# Designing a minibinder against a dinitrogenase iron-molybdenum cofactor biosynthesis domain

The binder covers an exposed β-strand of its target, together with the loop that follows and a few neighbouring side chains, a surface that mixes polar and hydrophobic groups. The target is a dinitrogenase iron-molybdenum cofactor biosynthesis domain-containing protein from Desulfonauticaceae.

Target sequence: MTKVLIPILGKEVAPRFDLALEVFIVEFDSKWKVVSSKNVILPESSGEEMCSLILKENVDIVLTNGIEDEYYNYLKWKKVKVIDNVMDNIENALAFLIREERRYE

Starting binder, 63 residues: MRVFIGSGYAVIEFPGGREIELYLSPSEREELIEALAEARTEEEMEEAVEEFVRRLRERKRRR

In silico complex, binder last:
Amino acid sequence: MTKVLIPILGKEVAPRFDLALEVFIVEFDSKWKVVSSKNVILPESSGEEMCSLILKENVDIVLTNGIEDEYYNYLKWKKVKVIDNVMDNIENALAFLIREERRYE
Amino acid sequence: MRVFIGSGYAVIEFPGGREIELYLSPSEREELIEALAEARTEEEMEEAVEEFVRRLRERKRRR
Repeated sequence: MTKVLIPILGKEVAPRFDLALEVFIVEFDSKWKVVSSKNVILPESSGEEMCSLILKENVDIVLTNGIEDEYYNYLKWKKVKVIDNVMDNIENALAFLIREERRYE
Repeated sequence: MRVFIGSGYAVIEFPGGREIELYLSPSEREELIEALAEARTEEEMEEAVEEFVRRLRERKRRR
């Protein structure tokens, strides 16, 4: 089971991790098939609250665009994999992740 | 479609296992409850929820 979180704006990866007001969370099985997904609409933007959500949801991988070093390093310290500078729509971002993860299995 | 309303949040469950979770202020929670109370049919309830979510997203994006 692998859980992926993407800060989003509409159908795109959000430009800034700390300014996102919505996230998409998807869980995959060992064959990279979707088990479940949800959108979470946040009450306000906050990098600290986003990190808290990531930990609460037991997220394994974050796909994001811009992220401040403070949050990037914090998540890495918490053993969350962060893939940043993702400038794409959600579908393409996930397709790229799955291709990359399968390559290194 | 099922709607669960808790303290400070709501969960909307769609057929097919897709969800939307909403973190709501007290006034937003009351707004959702009032919208659902006005619905007379399942279709009206779905429309009320869809409109509520649309308005919520628009308000947050204007920041």

All structures here are computed, and every statement about binding comes from a predicted score for the interface, not from measurement.

At the start, the binder's third strand pairs with the target strand from Ser37 to Ile41, and its second helix lies alongside. Each mutant is made from, and compared with, the best design so far, called the parent.

## Arg61Glu

Problem: What follows from reversing the charge at position 61, in the binder's second helix?

Solution: Arg61Glu is predicted to be neutral. The arginine only grazes target Leu9, Gly10 and Leu21, and the glutamate grazes just Leu9. With so little contact, charge seems to matter little here. The parent stays.

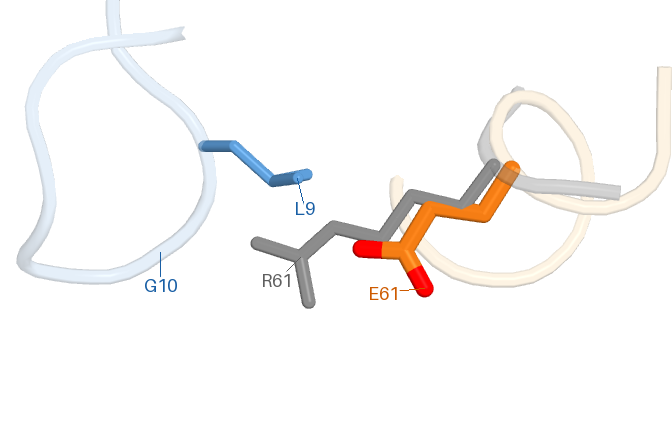
Arg61Glu near target Leu9 and Gly10, with the old side chain gray, the new one orange and target residues blue. Each close-up shows one of several predicted models, with close polar atoms joined by dashes; the text follows the consensus of the predictions, so the two can differ.

## Tyr23Phe

Problem: How does the binder's third strand respond when Tyr23 loses its hydroxyl?

Solution: Tyr23Phe leaves predicted affinity about the same, and is not kept. The hydrogen bond to target Lys56 disappears, but the ring still rests on Val40 and Pro43, adds Leu42, and the backbone stays paired with Ile41. The hydroxyl therefore appears dispensable.

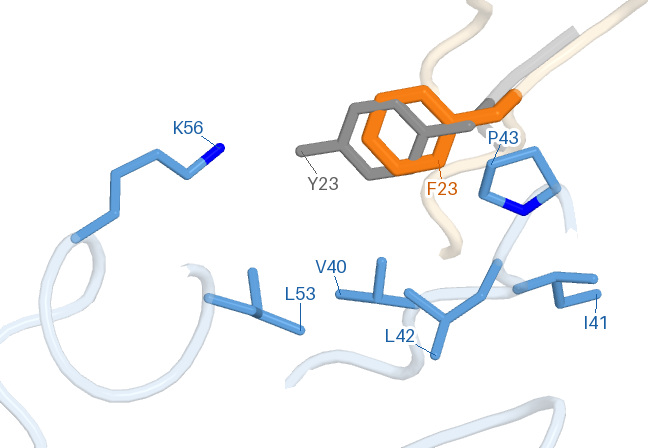
Tyr23Phe with target Val40, Ile41, Leu42, Pro43 and Lys56.

## Gly17Asn

Problem: What does a polar side chain do at Gly17, in the loop before the binder's third strand?

Solution: With Gly17Asn, predicted affinity increases greatly. Glycine makes only a glancing contact with target Ser37. Asparagine hydrogen-bonds to the backbone of Val35, lies against Ser36 and pairs its own backbone with Ser37. Extending the strand pairing probably outweighs the accompanying loss of contact between binder Ile20 and target Ile41. This mutant becomes the parent.

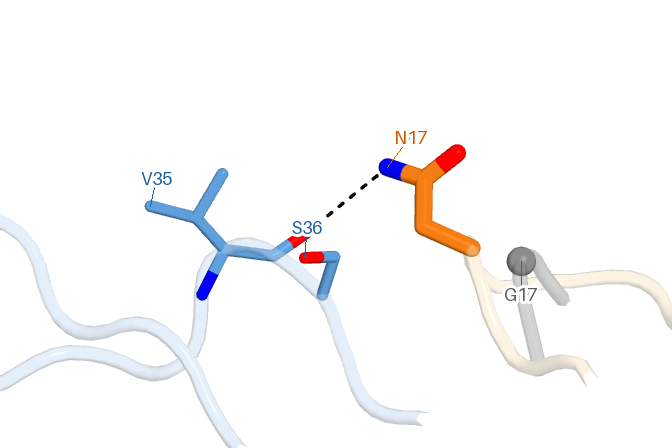
Gly17Asn beside target Val35 and Ser36.

## Glu21Pro

Problem: What is the effect of proline at position 21, midway along the binder's pairing strand?

Solution: Glu21Pro is predicted to be strongly deleterious. The glutamate forms backbone hydrogen bonds with target Asn39 and Ile41, contacts Val40 and makes a salt bridge with Lys38. The mutant cannot be placed reliably on the target. Proline has no amide hydrogen to donate and restricts the backbone, which likely breaks the pairing. The parent stays.

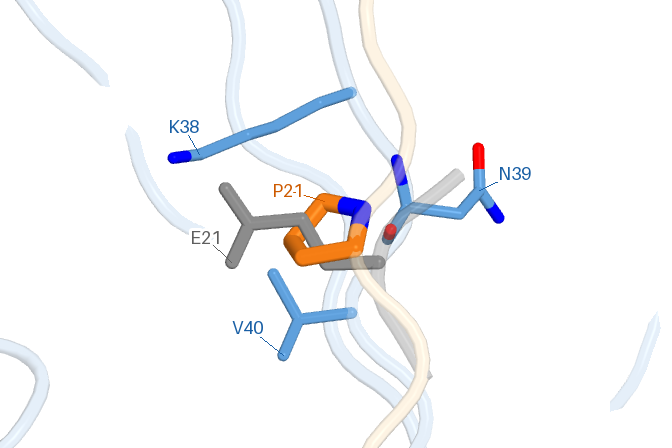
Glu21Pro laid onto the parent's pose, by target Lys38, Asn39 and Val40.

## Arg57Gln + Arg63Lys

Problem: How does the binder fare with glutamine at helix position 57 and lysine at its C-terminus?

Solution: Arg57Gln + Arg63Lys is far inferior by the score, and is dropped. Gln57 still leans on target Ile41, but offers Glu22 only a neutral hydrogen bond in place of arginine's salt bridge. Lys63 gives up a faint contact with target Pro43. The lost charge pair is the likelier cause, though the two replacements are not separated here.

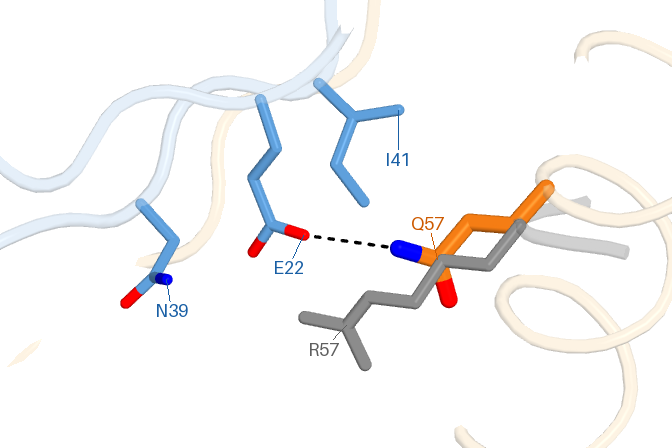
Arg57Gln with target Glu22, Asn39 and Ile41.

## Glu21Pro + Arg57Met

Problem: What happens when proline in the binder's strand is combined with methionine in its helix?

Solution: Predicted affinity decreases sharply for Glu21Pro + Arg57Met. No dependable binding arrangement emerges to replace the parent's strand pairing at position 21 and its salt bridge from Arg57 to target Glu22. Proline alone already has this effect, so methionine's share cannot be judged. Neither replacement is kept.

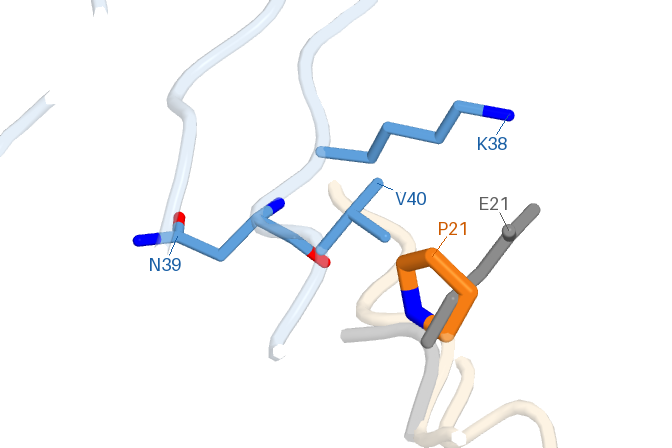
Glu21Pro superimposed on the parent's pose, with target Lys38, Asn39 and Val40.

## Glu21Met + Arg61Tyr

Problem: What comes of placing larger, uncharged side chains at binder positions 21 and 61?

Solution: Glu21Met + Arg61Tyr scores level with the parent, which stays. Met21 keeps the backbone pairing and the contact with target Val40. It loses the salt bridge to Lys38, which binder Glu19 takes over, and removes a negative charge near target Glu57. Tyr61 settles against target Leu9 and Leu21 and hydrogen-bonds to Glu22, far more than the arginine does. These changes may offset each other, or each may matter little.

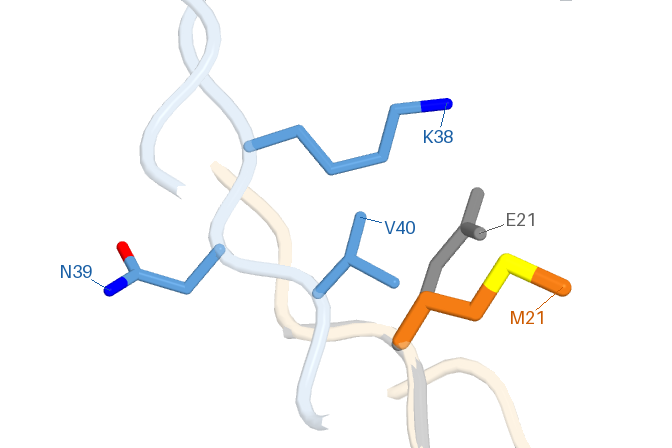
Glu21Met next to target Lys38, Asn39 and Val40.

## Tyr23Val + Arg57Asn

Problem: How does the interface respond to shorter side chains at binder positions 23 and 57?

Solution: Tyr23Val + Arg57Asn brings a large decrease in predicted affinity, and the mutant's position on the target is uncertain. Valine lacks the ring that covers target Val40 and Pro43, while asparagine has neither the charge nor the reach that arginine brings to Glu22. Either loss, or both, could be responsible. The parent stays.

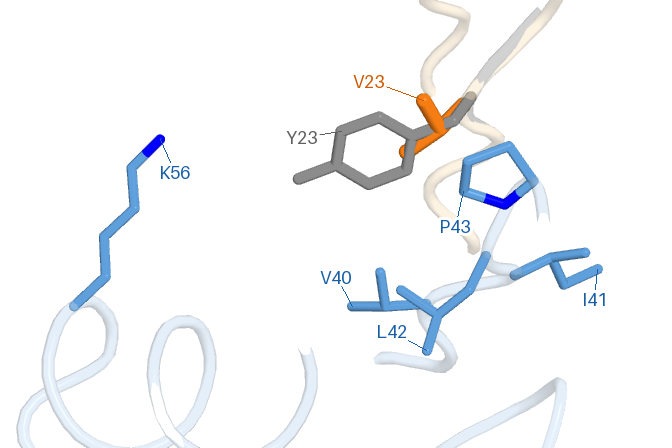
Tyr23Val with target Val40, Ile41, Leu42, Pro43 and Lys56.

## Val53Ala

Problem: What does trimming Val53, in the binder's second helix, do?

Solution: Val53Ala is predicted to be deleterious, and is discarded. Valine and alanine both just brush target Ile41, so the contacts do not explain the decrease. Valine may help support the binder's helix against its own strands.

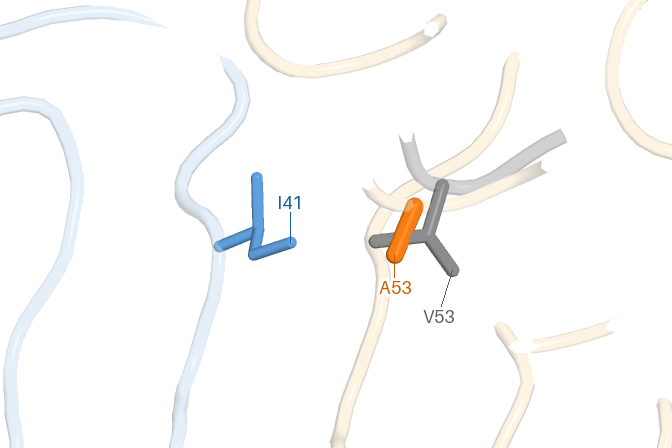
Val53Ala near target Ile41.

## Leu22Asp

Problem: What is the result of putting an acid at position 22 of the binder's pairing strand?

Solution: Leu22Asp is much inferior by the score. Leucine presses against target Ile41, whereas the aspartate mutant finds no convincing placement. A charge beside this hydrophobic side chain would be costly to strip of water, and aspartate is also a poor strand former. Leu22 is retained.

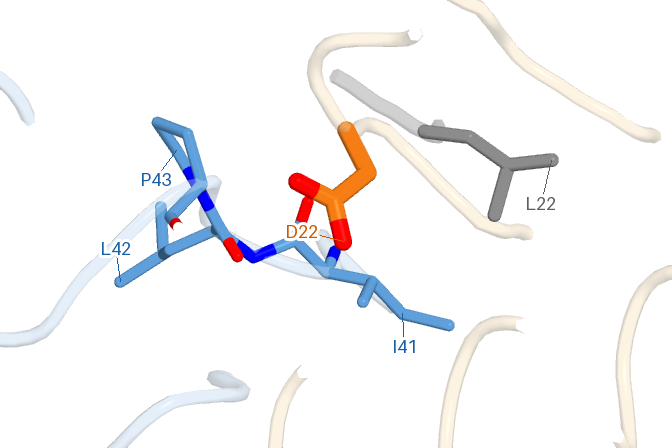
Leu22Asp laid onto the parent's pose, near target Ile41, Leu42 and Pro43.

## Ser7Glu + Glu21Val

Problem: How does the binder do with glutamate in a loop and valine in its pairing strand?

Solution: Ser7Glu + Glu21Val is predicted to be beneficial. Position 7 has no stable contact with the target before or after. Val21 keeps the backbone bonds to target Asn39 and Ile41 and the contact with Val40, shedding both the Lys38 salt bridge and the like charge near Glu57.

Methionine also removes that charge without a net gain in its mutant, so valine's β-branched preference for strands may be what helps. A contribution from Glu7 cannot be excluded. Both replacements enter the new parent.

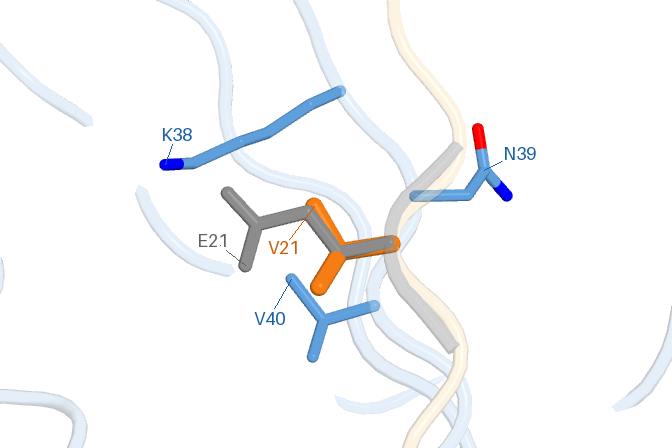
Glu21Val alongside target Lys38, Asn39 and Val40.

## Tyr23Arg + Lys60Leu

Problem: What happens when binder position 23 gains a positive charge and position 60 loses one?

Solution: Predicted affinity decreases with Tyr23Arg + Lys60Leu. Arg23 keeps the backbone pairing and contacts with target Leu42 and Pro43, but loses Val40 and Lys56. Lys60 touches target Ile41 and hydrogen-bonds to the backbone of Leu42 and Pro43; leucine cannot donate such bonds and merely rests on Pro43. Both losses plausibly count, and the parent stays.

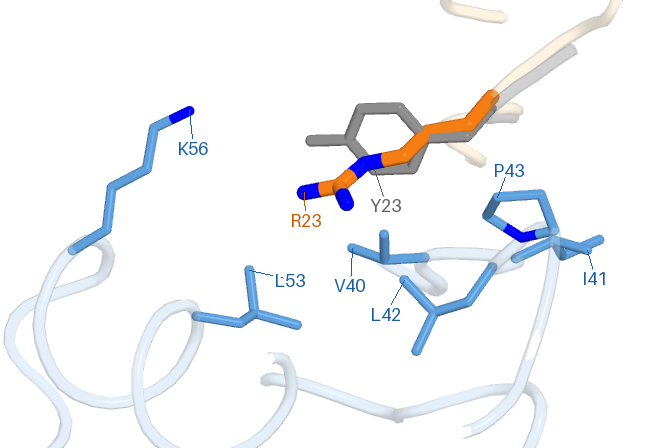
Tyr23Arg with target Val40, Leu42, Pro43 and Lys56.

## Lys60Arg

Problem: Does it matter which basic residue occupies position 60 of the binder's helix?

Solution: Lys60Arg is superior by the score, and becomes the parent. Arginine keeps the hydrogen bond to the backbone of target Leu42, gives up the one to Pro43, and shifts its packing from Ile41 to Leu42 and Pro43. Binder Ile20 also regains contact with Ile41. The broad, flat guanidinium group may fit this stretch better than lysine's compact amine.

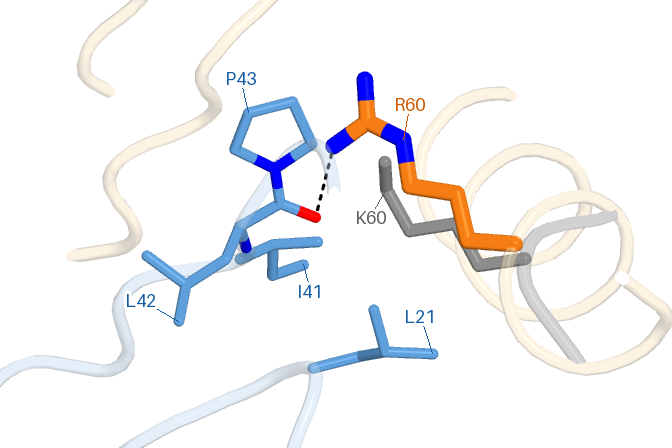
Lys60Arg with target Leu21, Ile41, Leu42 and Pro43.

## Arg18Val

Problem: What does valine do at position 18, near the start of the binder's pairing strand?

Solution: Arg18Val makes no real difference to predicted affinity. Either residue only skims target Ser37, which suggests that this side chain contributes little to the interface. The parent stays.

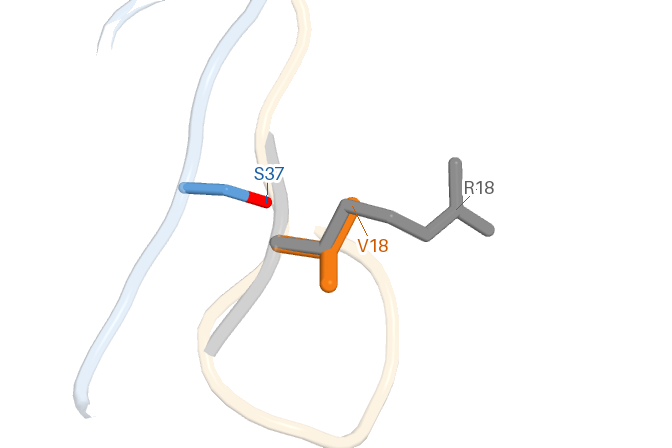
Arg18Val near target Ser37.

## Glu44Gln + Glu47Arg

Problem: What follows from making the binder's second helix less acidic?

Solution: Glu44Gln + Glu47Arg is predicted to be neutral. Neither position has a lasting contact with the target in parent or mutant, so the shift in charge is probably too distant to matter. Neither replacement is carried forward.

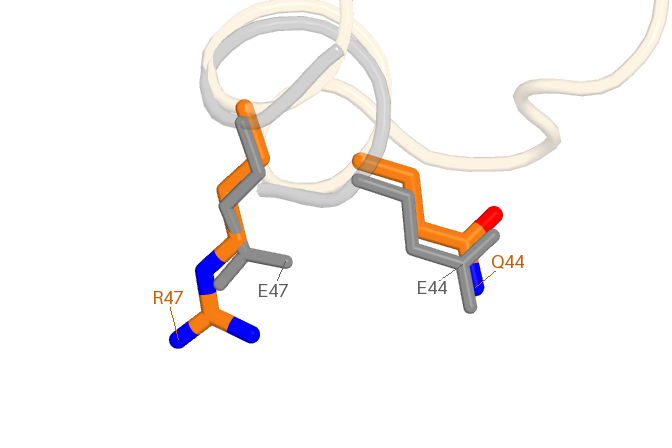
Glu44Gln + Glu47Arg, with no target residue close enough to be drawn.

## Met45Leu

Problem: How does exchanging one hydrophobic residue for another at binder position 45 affect the design?

Solution: Met45Leu is on a par with the parent by the score. Both side chains sit in the second helix, clear of the target, and their similar size presumably disturbs little. Met45 stays.

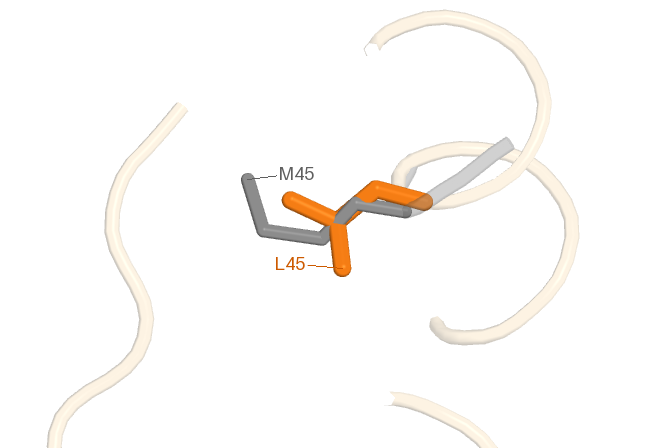
Met45Leu, with no target residue near enough to show.

## Arg57Met

Problem: What does methionine at binder position 57 do on its own?

Solution: With Arg57Met, predicted affinity decreases. Methionine preserves the packing against target Ile41 but loses the salt bridge to Glu22. This single replacement supports the inference that the positive charge matters, in line with the glutamine and asparagine mutants. The parent stays.

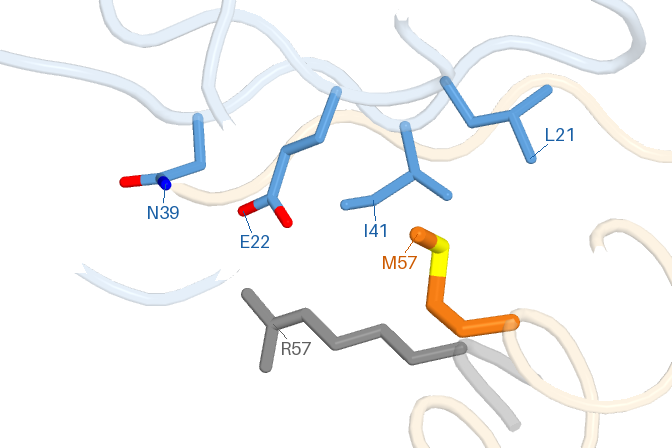
Arg57Met with target Leu21, Glu22, Asn39 and Ile41.

## What this target wants from a binder

The best design carries Ser7Glu + Gly17Asn + Glu21Val + Lys60Arg. It is far superior to the starting binder by the score, and its interface is predicted with confidence.

Final sequence: MRVFIGEGYAVIEFPGNREIVLYLSPSEREELIEALAEARTEEEMEEAVEEFVRRLRERRRRR

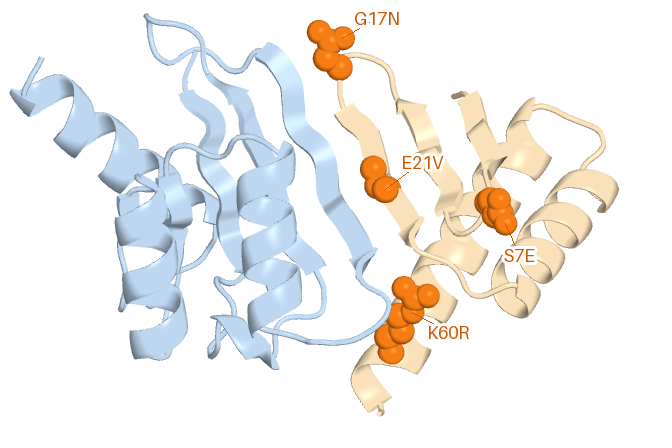
The whole final complex, with the target pale blue, the binder pale orange and side chains that differ from the start as orange spheres.

The predictions favor a binder that pairs a strand with target Ser37 to Ile41, through the backbone of binder positions 17, 19, 21 and 23. Asparagine at 17 also reaches target Val35 and Ser36, and gives the largest predicted gain. Valine suits position 21, beside target Val40, although its benefit is seen only together with Glu7. Position 23 accepts tyrosine or phenylalanine against target Val40, Leu42 and Pro43.

Around target Ile41, the predictions favor a hydrophobic surface, supplied by binder Ile20 and Leu22, with valine preferred to alanine at nearby position 53. From the helix they favor arginine at 57, to pair with target Glu22, and at 60, to hydrogen-bond to the backbone of Leu42 and cover Pro43. Binder positions 18, 44, 45, 47 and 61 appear tolerant of the replacements tried.

The predictions argue against proline at position 21, an acid at 22 and an uncharged residue at 57. Losing the ring at 23 or the hydrogen-bond donor at 60 also looks unfavorable, though those changes are seen only in double mutants.